The target is a sulfur relay protein of the TusE/DsrC/DsvC family from Desulfococcus, possibly a single domain of it. The binder is an antibody Fv with a heavy chain (HC) and a light chain (LC), each numbered sequentially. All structures and binding outcomes here are computed, not measured.

Target: MATIEFKGKEFDVDEDGFITDYKQWNQEWVEYVKEQEGIDELTDEHHLVVKVLQEYYEKNGIAPMVRVLSKLTKMKLKHIYELFPSGPGKGACKMAGLPKPTGCV

Starting design: VH: QVQLVQSEAEVKKPGSSVKVSCKASGGTFRRSVTSWVRQAPGQGLEWMGGIVEFIDKANYAQKFQGRVTITADKSTSTAYMELSSLRSEDTAVYYCARQSPGESELEGLALGYWGQGTLVTVSS VL: DIQMTQSPSSLSASVGDRVTITCRASQSIDDFVNWYQQKPGKAPKLLIYAADNLASGVPSRFSGSGSGTDFTLTISSLQPEDFATYYCQQGLELPWTFGQGTKVEIK

Backbone model:
């Protein structure tokens, strides 16, 4: 358990760098993860993936599997990896402030 | 390894409310989703709603919207379901059920752990 | 809401019989079907998740199959402890919905 400070905001994270208190999620967290992923600029597609992940989690209590995420976003899996180099779990879920997915890595 | 223990059976009058508790042990909080499923005598299973504890978000079946409130207390690992404006047709066994954090995301969509059930009887 | 229709509503079988229970969804749910066993006075118990995955501790005589709208639960050789009611459930979208149940009785 650690605390990250970025642009005047604090975030509590686990040993893998995932936020542990969802109330702390904000745009500074999104920017922090963008920099960690080496993403030059966030596009509308990046924001859509994050929004879809959050909305799905709010209903189901888990992140969607990649085939479900692909269907909901209307994006092929390859394109999602182009948007998030660390993939939908370690990249996109982390940016969305969701817990590290169990059983996928 | 997750064990869910529910509060004792209750007898209630029409128009009153009931609050059933569900205490969990051995689970992980970050993936805890607690659902409430009821079963009227001789009938099948009916999902009422559930709470995603990580984000403190409850979802309800439309049939129960406005009468059911589902909450959780992370400090005591206890979820609650409160059903108001009770009627005789609300007589049922009320189960809490928890999604498995399992080794698979697919298993995490199933209700892997169940409490023993709480009989709520609504009679005049 | 996604409706789940089970068939049959009940059946009588002998120990050692092969039992098949079917479940039909009102729309495609891919493989997002779970199966539960419930004995009288007891809570349901998860048997199969995601159509064909055996839950931990469930005997290998239980199996599931199907995709899309049509799913089956099979008990290859019925045992005395398998006399119970079985429910399918869709886990694709809220509200979670169950089939009406299939009661398996001793012949």
């Amino acid at each position: 358990m650690a605390t990250i400070e970025f642009k005047g905001k604090e975030f509590d994270v686990d040993e893998d760098g995932f936020i542990t208190d969802y109330k702390q999620w904000n745009q500074e967290w999104v920017e922090y993860v963008k920099e960690q992923e080496g993403i030059d600029e966030l596009t509308d597609e990046h924001h859509l993936v994050v929004k879809v992940l959050q909305e799905y989690y709010e209903k189901n209590g888990i992140a969607p599997m990649v085939r479900v995420l692909s269907k909901l976003t209307k994006m092929k899996l390859k394109h999602i990896y182009e948007l998030f180099p660390s993939g939908p779990g370690k990249g996109a879920c982390k940016m969305a402030g969701l817990p590290k997915p169990t059983g996928c890595v | 390894q997750v064990q869910l223990v529910q509060s004792e059976a209750e007898v209630k009058k029409p128009g009153s409310s009931v609050k059933v508790s569900c205490k969990a042990s051995g689970g992980t909080f970050r993936r805890s989703v607690t659902s409430w499923v009821r079963q009227a005598p001789g009938q099948g299973l009916e999902w009422m709603g559930g709470i995603v504890e990580f984000i403190d978000k409850a979802n309800y079946a439309q049939k129960f919207q406005g009468r059911v409130t589902i909450t959780a207390d992370k400090s005591t690992s206890t979820a609650y379901m409160e059903l108001s404006s009770l009627r005789s047709e609300d007589t049922a066994v009320y189960y809490c059920a928890r999604q498995s954090p399992g080794e698979s995301e697919l298993e995490g969509l199933a209700l892997g752990y169940w409490g023993q059930g709480t009989l709520v009887t609504v009679s005049s | 809401d996604i409706q789940m229709t089970q068939s049959p509503s009940s059946l009588s079988a002998s120990v050692g019989d092969r039992v098949t229970i079917t479940c039909r969804a009102s729309q495609s749910i891919d493989d997002f079907v779970n199966w539960y066993q419930q004995k009288p006075g007891k809570a349901p118990k998860l048997l199969i998740y995601a159509a064909d995955n055996l839950a931990s501790g469930v005997p290998s005589r239980f199996s599931g199959s199907g995709s899309g709208t049509d799913f089956t639960l099979t008990i290859s050789s019925l045992q005395p402890e398998d006399f119970a009611t079985y429910y399918c459930q869709q886990g694709l979208e809220l509200p979670w919905t169950f089939g009406q149940g299939t009661k398996v009785e001793i012949k």

At the start, HC CDR-H2 lies against target T20, Y22, Y57, E58, G61 and P99, while CDR-H3 meets N60, I62 and M65. LC L94 rests on target K59. Salt bridges join HC R30 to target D14, LC D30 to K71, and LC D31 to R67. Each trial mutates the working design, the best so far.

Problem 1. How would HC R30E, HC L109I and LC W96E change the interaction with the target?

Solution. They are predicted to weaken it greatly. HC R30 paired with target D14, HC L109 lay against N60 and I62, and LC W96 grazed N60. The mutant cannot be placed reliably. Charge reversal beside D14 could hurt, but the three effects cannot be separated.

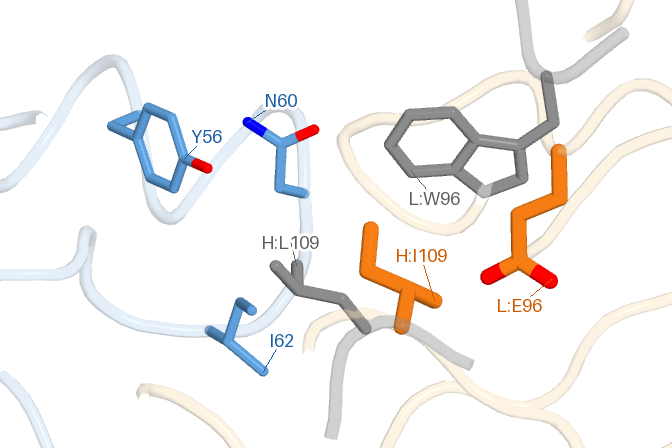
HC L109I and LC W96E with target Y56, N60 and I62, showing old side chains in gray, new ones in orange and target residues in blue. These views use one predicted model apiece and draw its polar contacts as dashes; the text follows the consensus of the predictions, so the two can differ.

Problem 2. If we introduce HC I55V, should we expect the binder to improve?

Solution. Yes, improvement is expected, and this becomes the working design. Valine keeps isoleucine's CDR-H2 contacts with target Y22, Y57 and E58. Elsewhere, HC E105 reaches target P101 and LC D30 pairs with R67, while HC Q99 loses its hydrogen bond to the N60 backbone. The smaller side chain may let the loops settle differently.

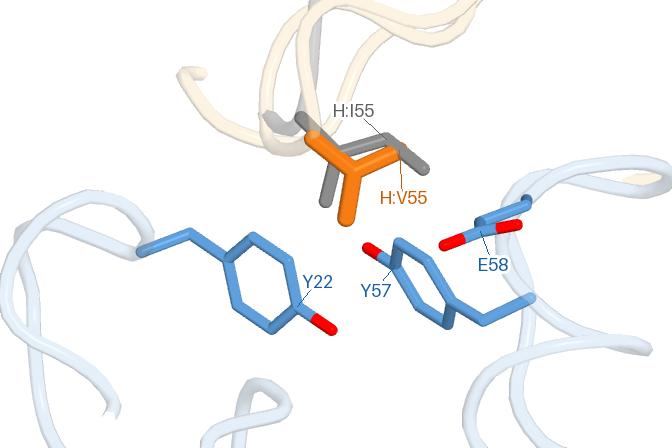
HC I55V with target Y22, Y57 and E58.

Problem 3. Do HC T28S and HC L109R hurt or help binding?

Solution. Neither, by prediction, so the working design stays. HC position 28 remains off the interface. At HC 109, arginine trades packing against target N60 and I62 for hydrogen bonds to Y56 and N60, perhaps an even exchange.

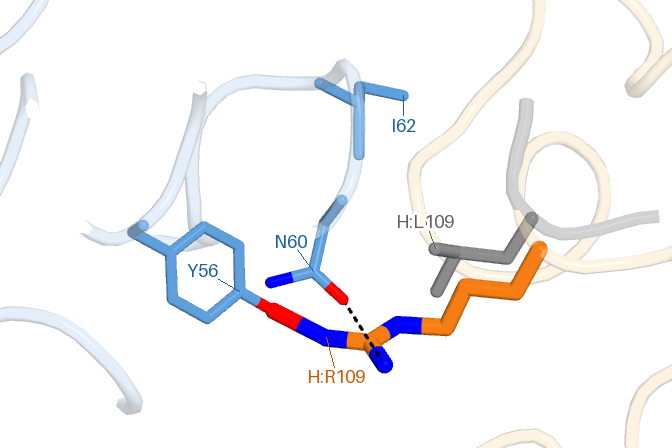
HC L109R with target Y56, N60 and I62.

Problem 4. Suppose someone swaps in HC E105Y and HC G112A. Is that an upgrade?

Solution. Yes, a predicted upgrade, and both are carried forward. In CDR-H3, E105 touched target I62, P101 and T102, bonding to the T102 backbone. Tyrosine instead lies across Y56, I62, A63, P64 and M65 and hydrogen-bonds to Y56. HC Q99 also regains its bond to target N60. A ring plausibly suits this largely nonpolar patch, though HC A112, which makes no lasting contact, may contribute indirectly.

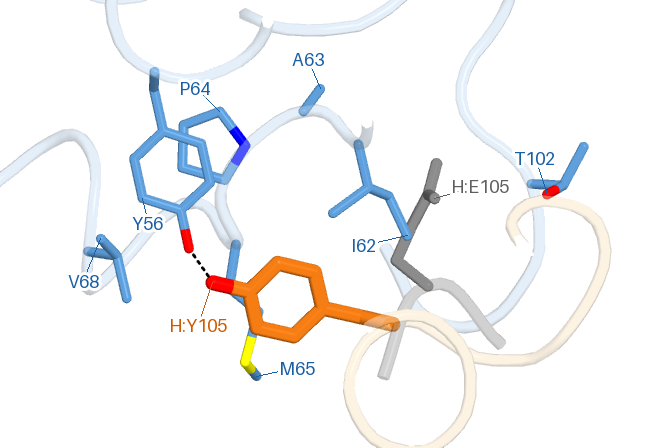
HC E105Y with target Y56, I62, A63, P64, M65, V68 and T102.

Problem 5. What would HC Q99Y and LC L94T do to the interaction?

Solution. They are predicted to weaken it sharply and are dropped. Tyrosine gives up HC Q99's bond to the target N60 backbone and only brushes G61, while HC Y105 loses its bond to Y56. LC T94 still touches target K59 and adds backbone hydrogen bonds with K59 and N60, apparently too little compensation.

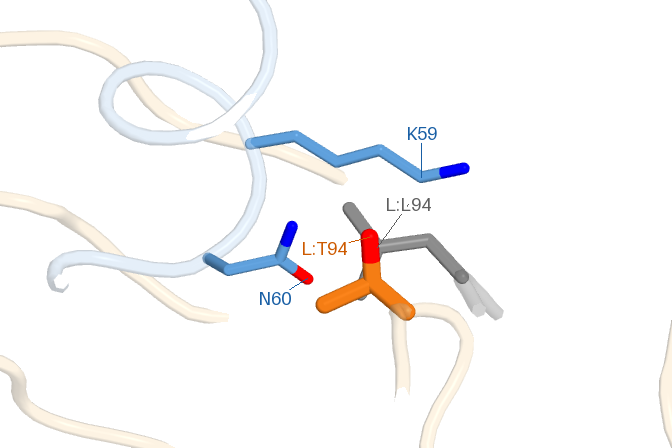
LC L94T with target K59 and N60.

Problem 6. Should we expect HC F54K to improve the binder?

Solution. No, expect a steep decline. The CDR-H2 phenylalanine nestles among target T20, Y22, Y57, L98 and P99, and with lysine no dependable pose emerges. A flexible, charged side chain probably fits this hydrophobic surface poorly.

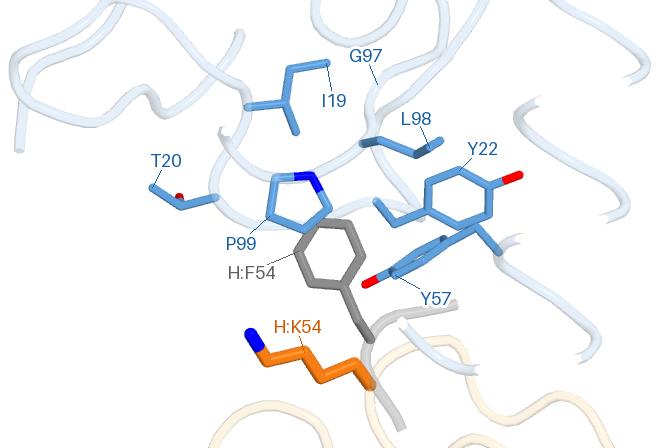
HC F54K with target I19, T20, Y22, Y57, G97, L98 and P99.

Problem 7. Say whether LC D52S hurts or helps binding.

Solution. Neither, as modelled, and it is not kept. This CDR-L2 position has no consistent target contact before or after, so its charge probably matters little.

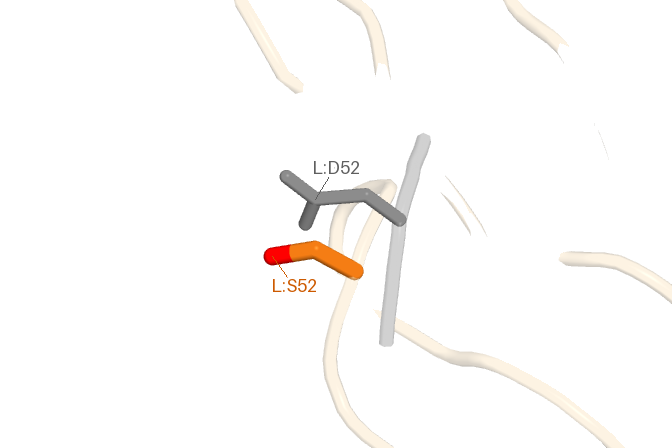
LC D52S, with no target residue near enough to draw.

Problem 8. Would swapping in HC F54R, HC V55I and HC P101E be an upgrade?

Solution. No, a large predicted downgrade. Of the ring's partners at HC 54, arginine retains only target P99. HC I55 touches the same residues as valine, and HC E101 loses proline's faint contact with target G61, I62 and T102. HC V33 and V52 also slip off target G61 and Y57, respectively. Losing the ring is a likely cause, given trial 6, but is not isolated here.

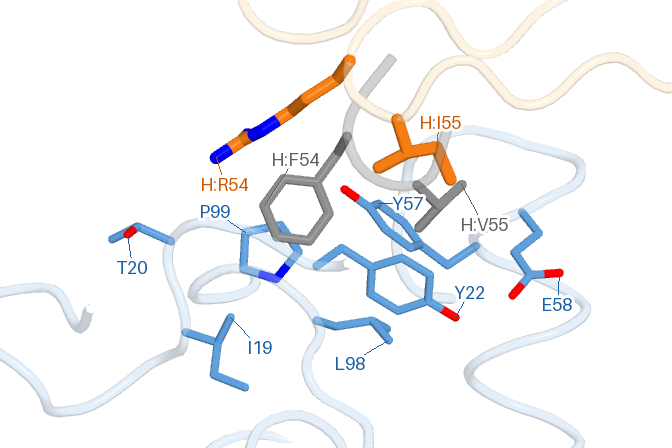
HC F54R and V55I with target I19, T20, Y22, Y57, E58, L98 and P99.

Problem 9. How would HC R31K, HC Y105F and HC L109V change the interaction?

Solution. The prediction is much weaker binding. HC K31 touches target P99 as arginine did. However, HC F105 keeps only M65 from tyrosine's patch, and the shorter HC V109 hardly reaches N60 and I62. CDR-H3 seems to loosen, though this trial cannot say which mutation is responsible.

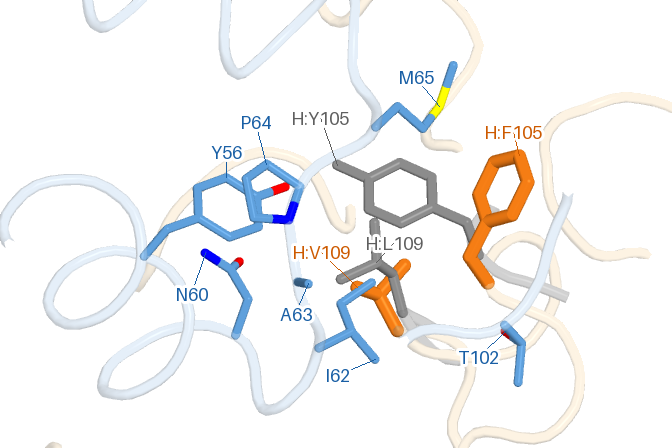
HC Y105F and L109V with target Y56, N60, I62, A63, P64, M65 and T102.

Problem 10. With HC G102E and LC L94M, should we expect improvement?

Solution. No, expect a large decline. HC 102 still skims target T102, and LC 94 still leans on K59. These unchanged contacts do not explain the result.

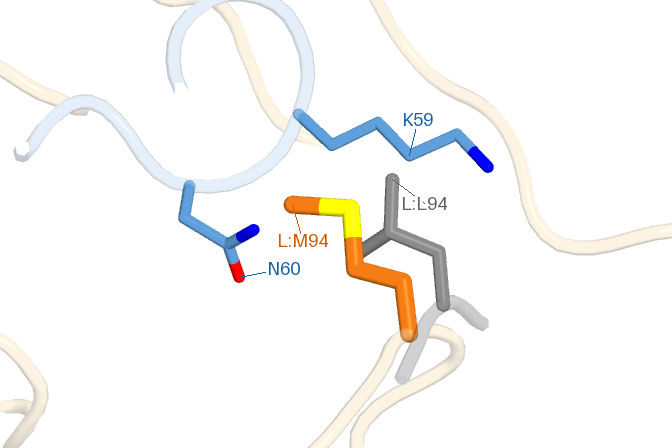
LC L94M with target K59 and N60.

Problem 11. Do HC G102S, HC L106Y and HC E107L hurt or help?

Solution. They are predicted to help, and all three enter the working design. HC L106 had no stable contact, whereas tyrosine lies against target M65 and hydrogen-bonds to R67. HC 102 still grazes target T102, and HC 107 stays off the interface. Tyrosine's ring and hydroxyl offer a plausible explanation, although it is not tested alone.

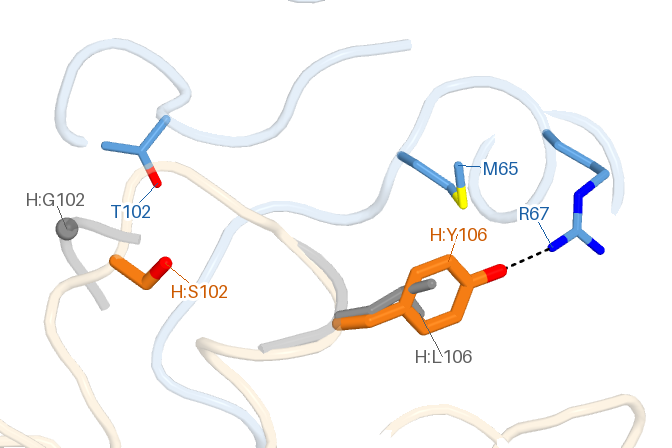
HC L106Y and G102S with target M65, R67 and T102.

Problem 12. Suppose someone swaps in HC R31Y, HC F54L and LC L94I. Is that an upgrade?

Solution. No, a predicted downgrade. HC 31 keeps target P99, and LC 94 keeps K59. HC L54 holds target Y22, Y57 and P99 but loses T20 and L98, suggesting that leucine covers too little surface. HC K74 also comes near target K23, a possible source of repulsion.

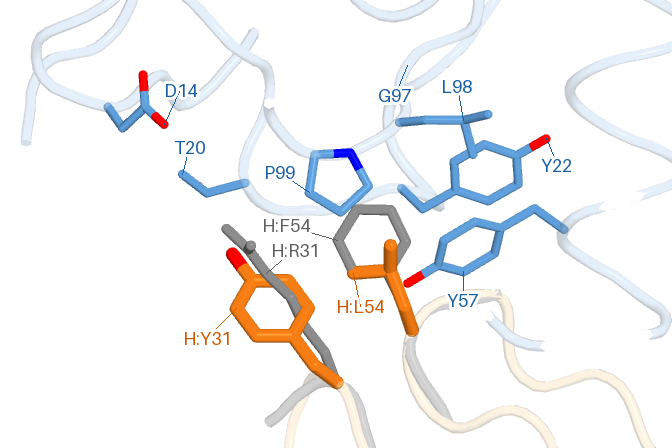
HC F54L and R31Y with target D14, T20, Y22, Y57, G97, L98 and P99.

Problem 13. How would HC Y105E change the interaction?

Solution. It is predicted to weaken it greatly. Glutamate keeps target M65 but loses the hydrogen bond to Y56 and the packing against Y56, I62 and P64. This lone reversal supports a real role for the tyrosine gained in trial 4.

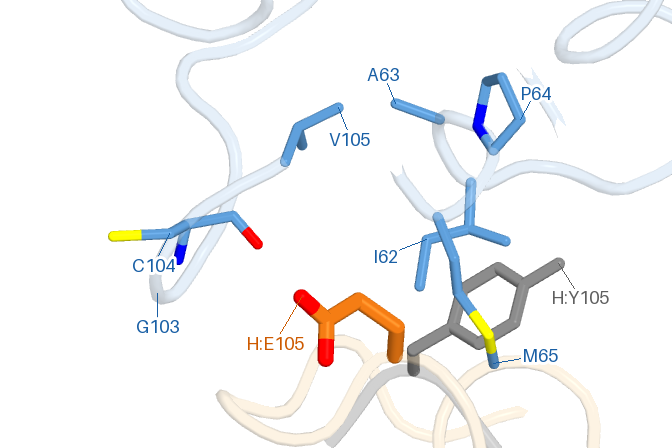
HC Y105E with target I62, A63, P64, M65, G103, C104 and V105.

Problem 14. If we introduce HC Y105F, should we expect improvement?

Solution. No, expect no meaningful change, so tyrosine stays. Phenylalanine cannot hydrogen-bond to target Y56, but it preserves the packing against Y56, I62, P64 and M65 and adds V68. The ring seems to matter more than the hydroxyl. The loss in trial 9 therefore probably involves the other mutations or the different surrounding loop.

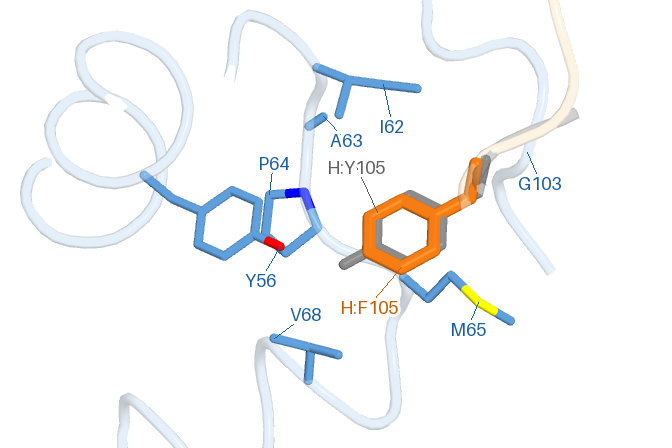
HC Y105F with target Y56, I62, A63, P64, M65, V68 and G103.

Problem 15. Say whether LC L94E hurts or helps binding.

Solution. It hurts, by prediction. Like leucine, glutamate rests against target K59 in CDR-L3's contact area, and no salt bridge forms. LC W96 gains contact with target N60, but the new charge may pay a cost for shedding water without finding a partner.

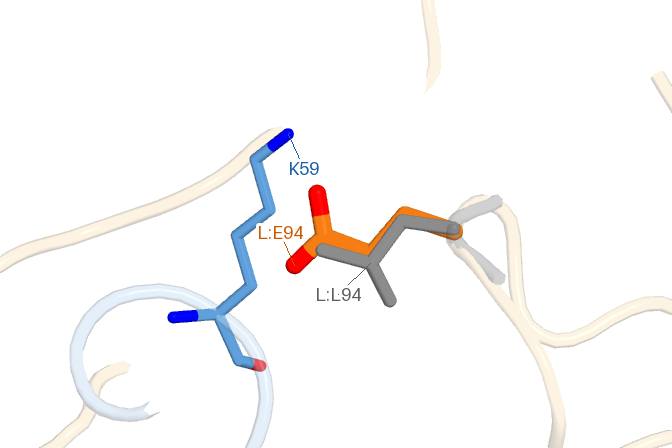
LC L94E with target K59.

Problem 16. Would swapping in HC V52H and HC N59H be an upgrade?

Solution. No, a large predicted downgrade. HC V52 sat against target Y57 and G61, and HC N59 bonded to the E58 backbone. The mutant has no trustworthy pose. Either histidine may be too bulky for such close approaches.

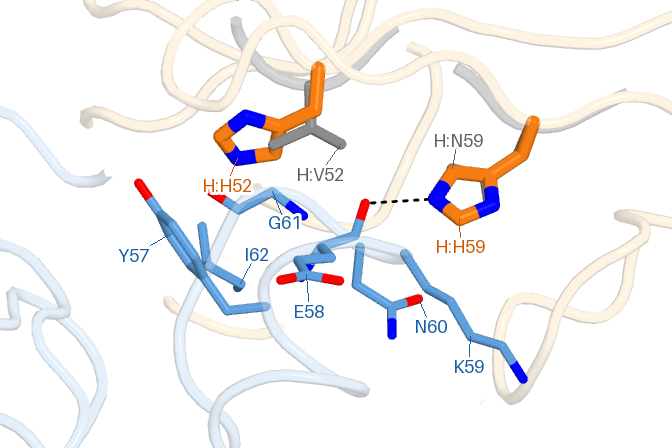
HC V52H and N59H with target Y57, E58, K59, N60, G61 and I62.

The best design overall comes from trial 11 and carries HC I55V, G102S, E105Y, L106Y, E107L and G112A. It is predicted to bind far better than the start, with a confidently modelled interface.

Final design: VH: QVQLVQSEAEVKKPGSSVKVSCKASGGTFRRSVTSWVRQAPGQGLEWMGGIVEFVDKANYAQKFQGRVTITADKSTSTAYMELSSLRSEDTAVYYCARQSPSESYYLGLALAYWGQGTLVTVSS VL: DIQMTQSPSSLSASVGDRVTITCRASQSIDDFVNWYQQKPGKAPKLLIYAADNLASGVPSRFSGSGSGTDFTLTISSLQPEDFATYYCQQGLELPWTFGQGTKVEIK

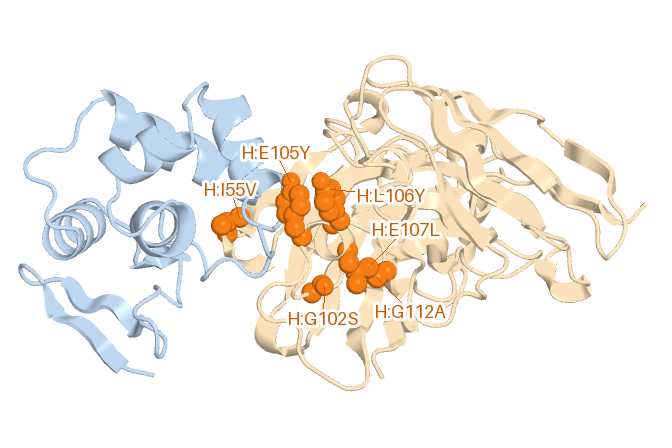
The final complex, with the target in pale blue, the binder in pale orange and side chains that differ from the start as orange spheres.

Against this target, the predictions favor aromatic rings on two patches. HC F54 covers target T20, Y22, Y57, L98 and P99, with valine preferred to isoleucine next door at HC 55. Tyrosine or phenylalanine at HC 105 covers target Y56, I62, P64 and M65, and HC Y106 plausibly extends that grip to R67.

Between the patches, the favored design keeps compact HC V33 and V52 against target G61, and HC N59 and Q99 bonded to the backbone of E58 and N60. Leucine serves at HC 109, where arginine appears tolerated, and at LC 94 beside target K59. The starting salt bridges are absent from the final model.

The predictions argue against lysine at HC 54 and glutamate at HC 105 or LC 94. Less certainly, since these were tried only in combination, they discourage arginine or leucine at HC 54, valine or isoleucine at HC 109, and bulky rings at HC 52, 59 or 99.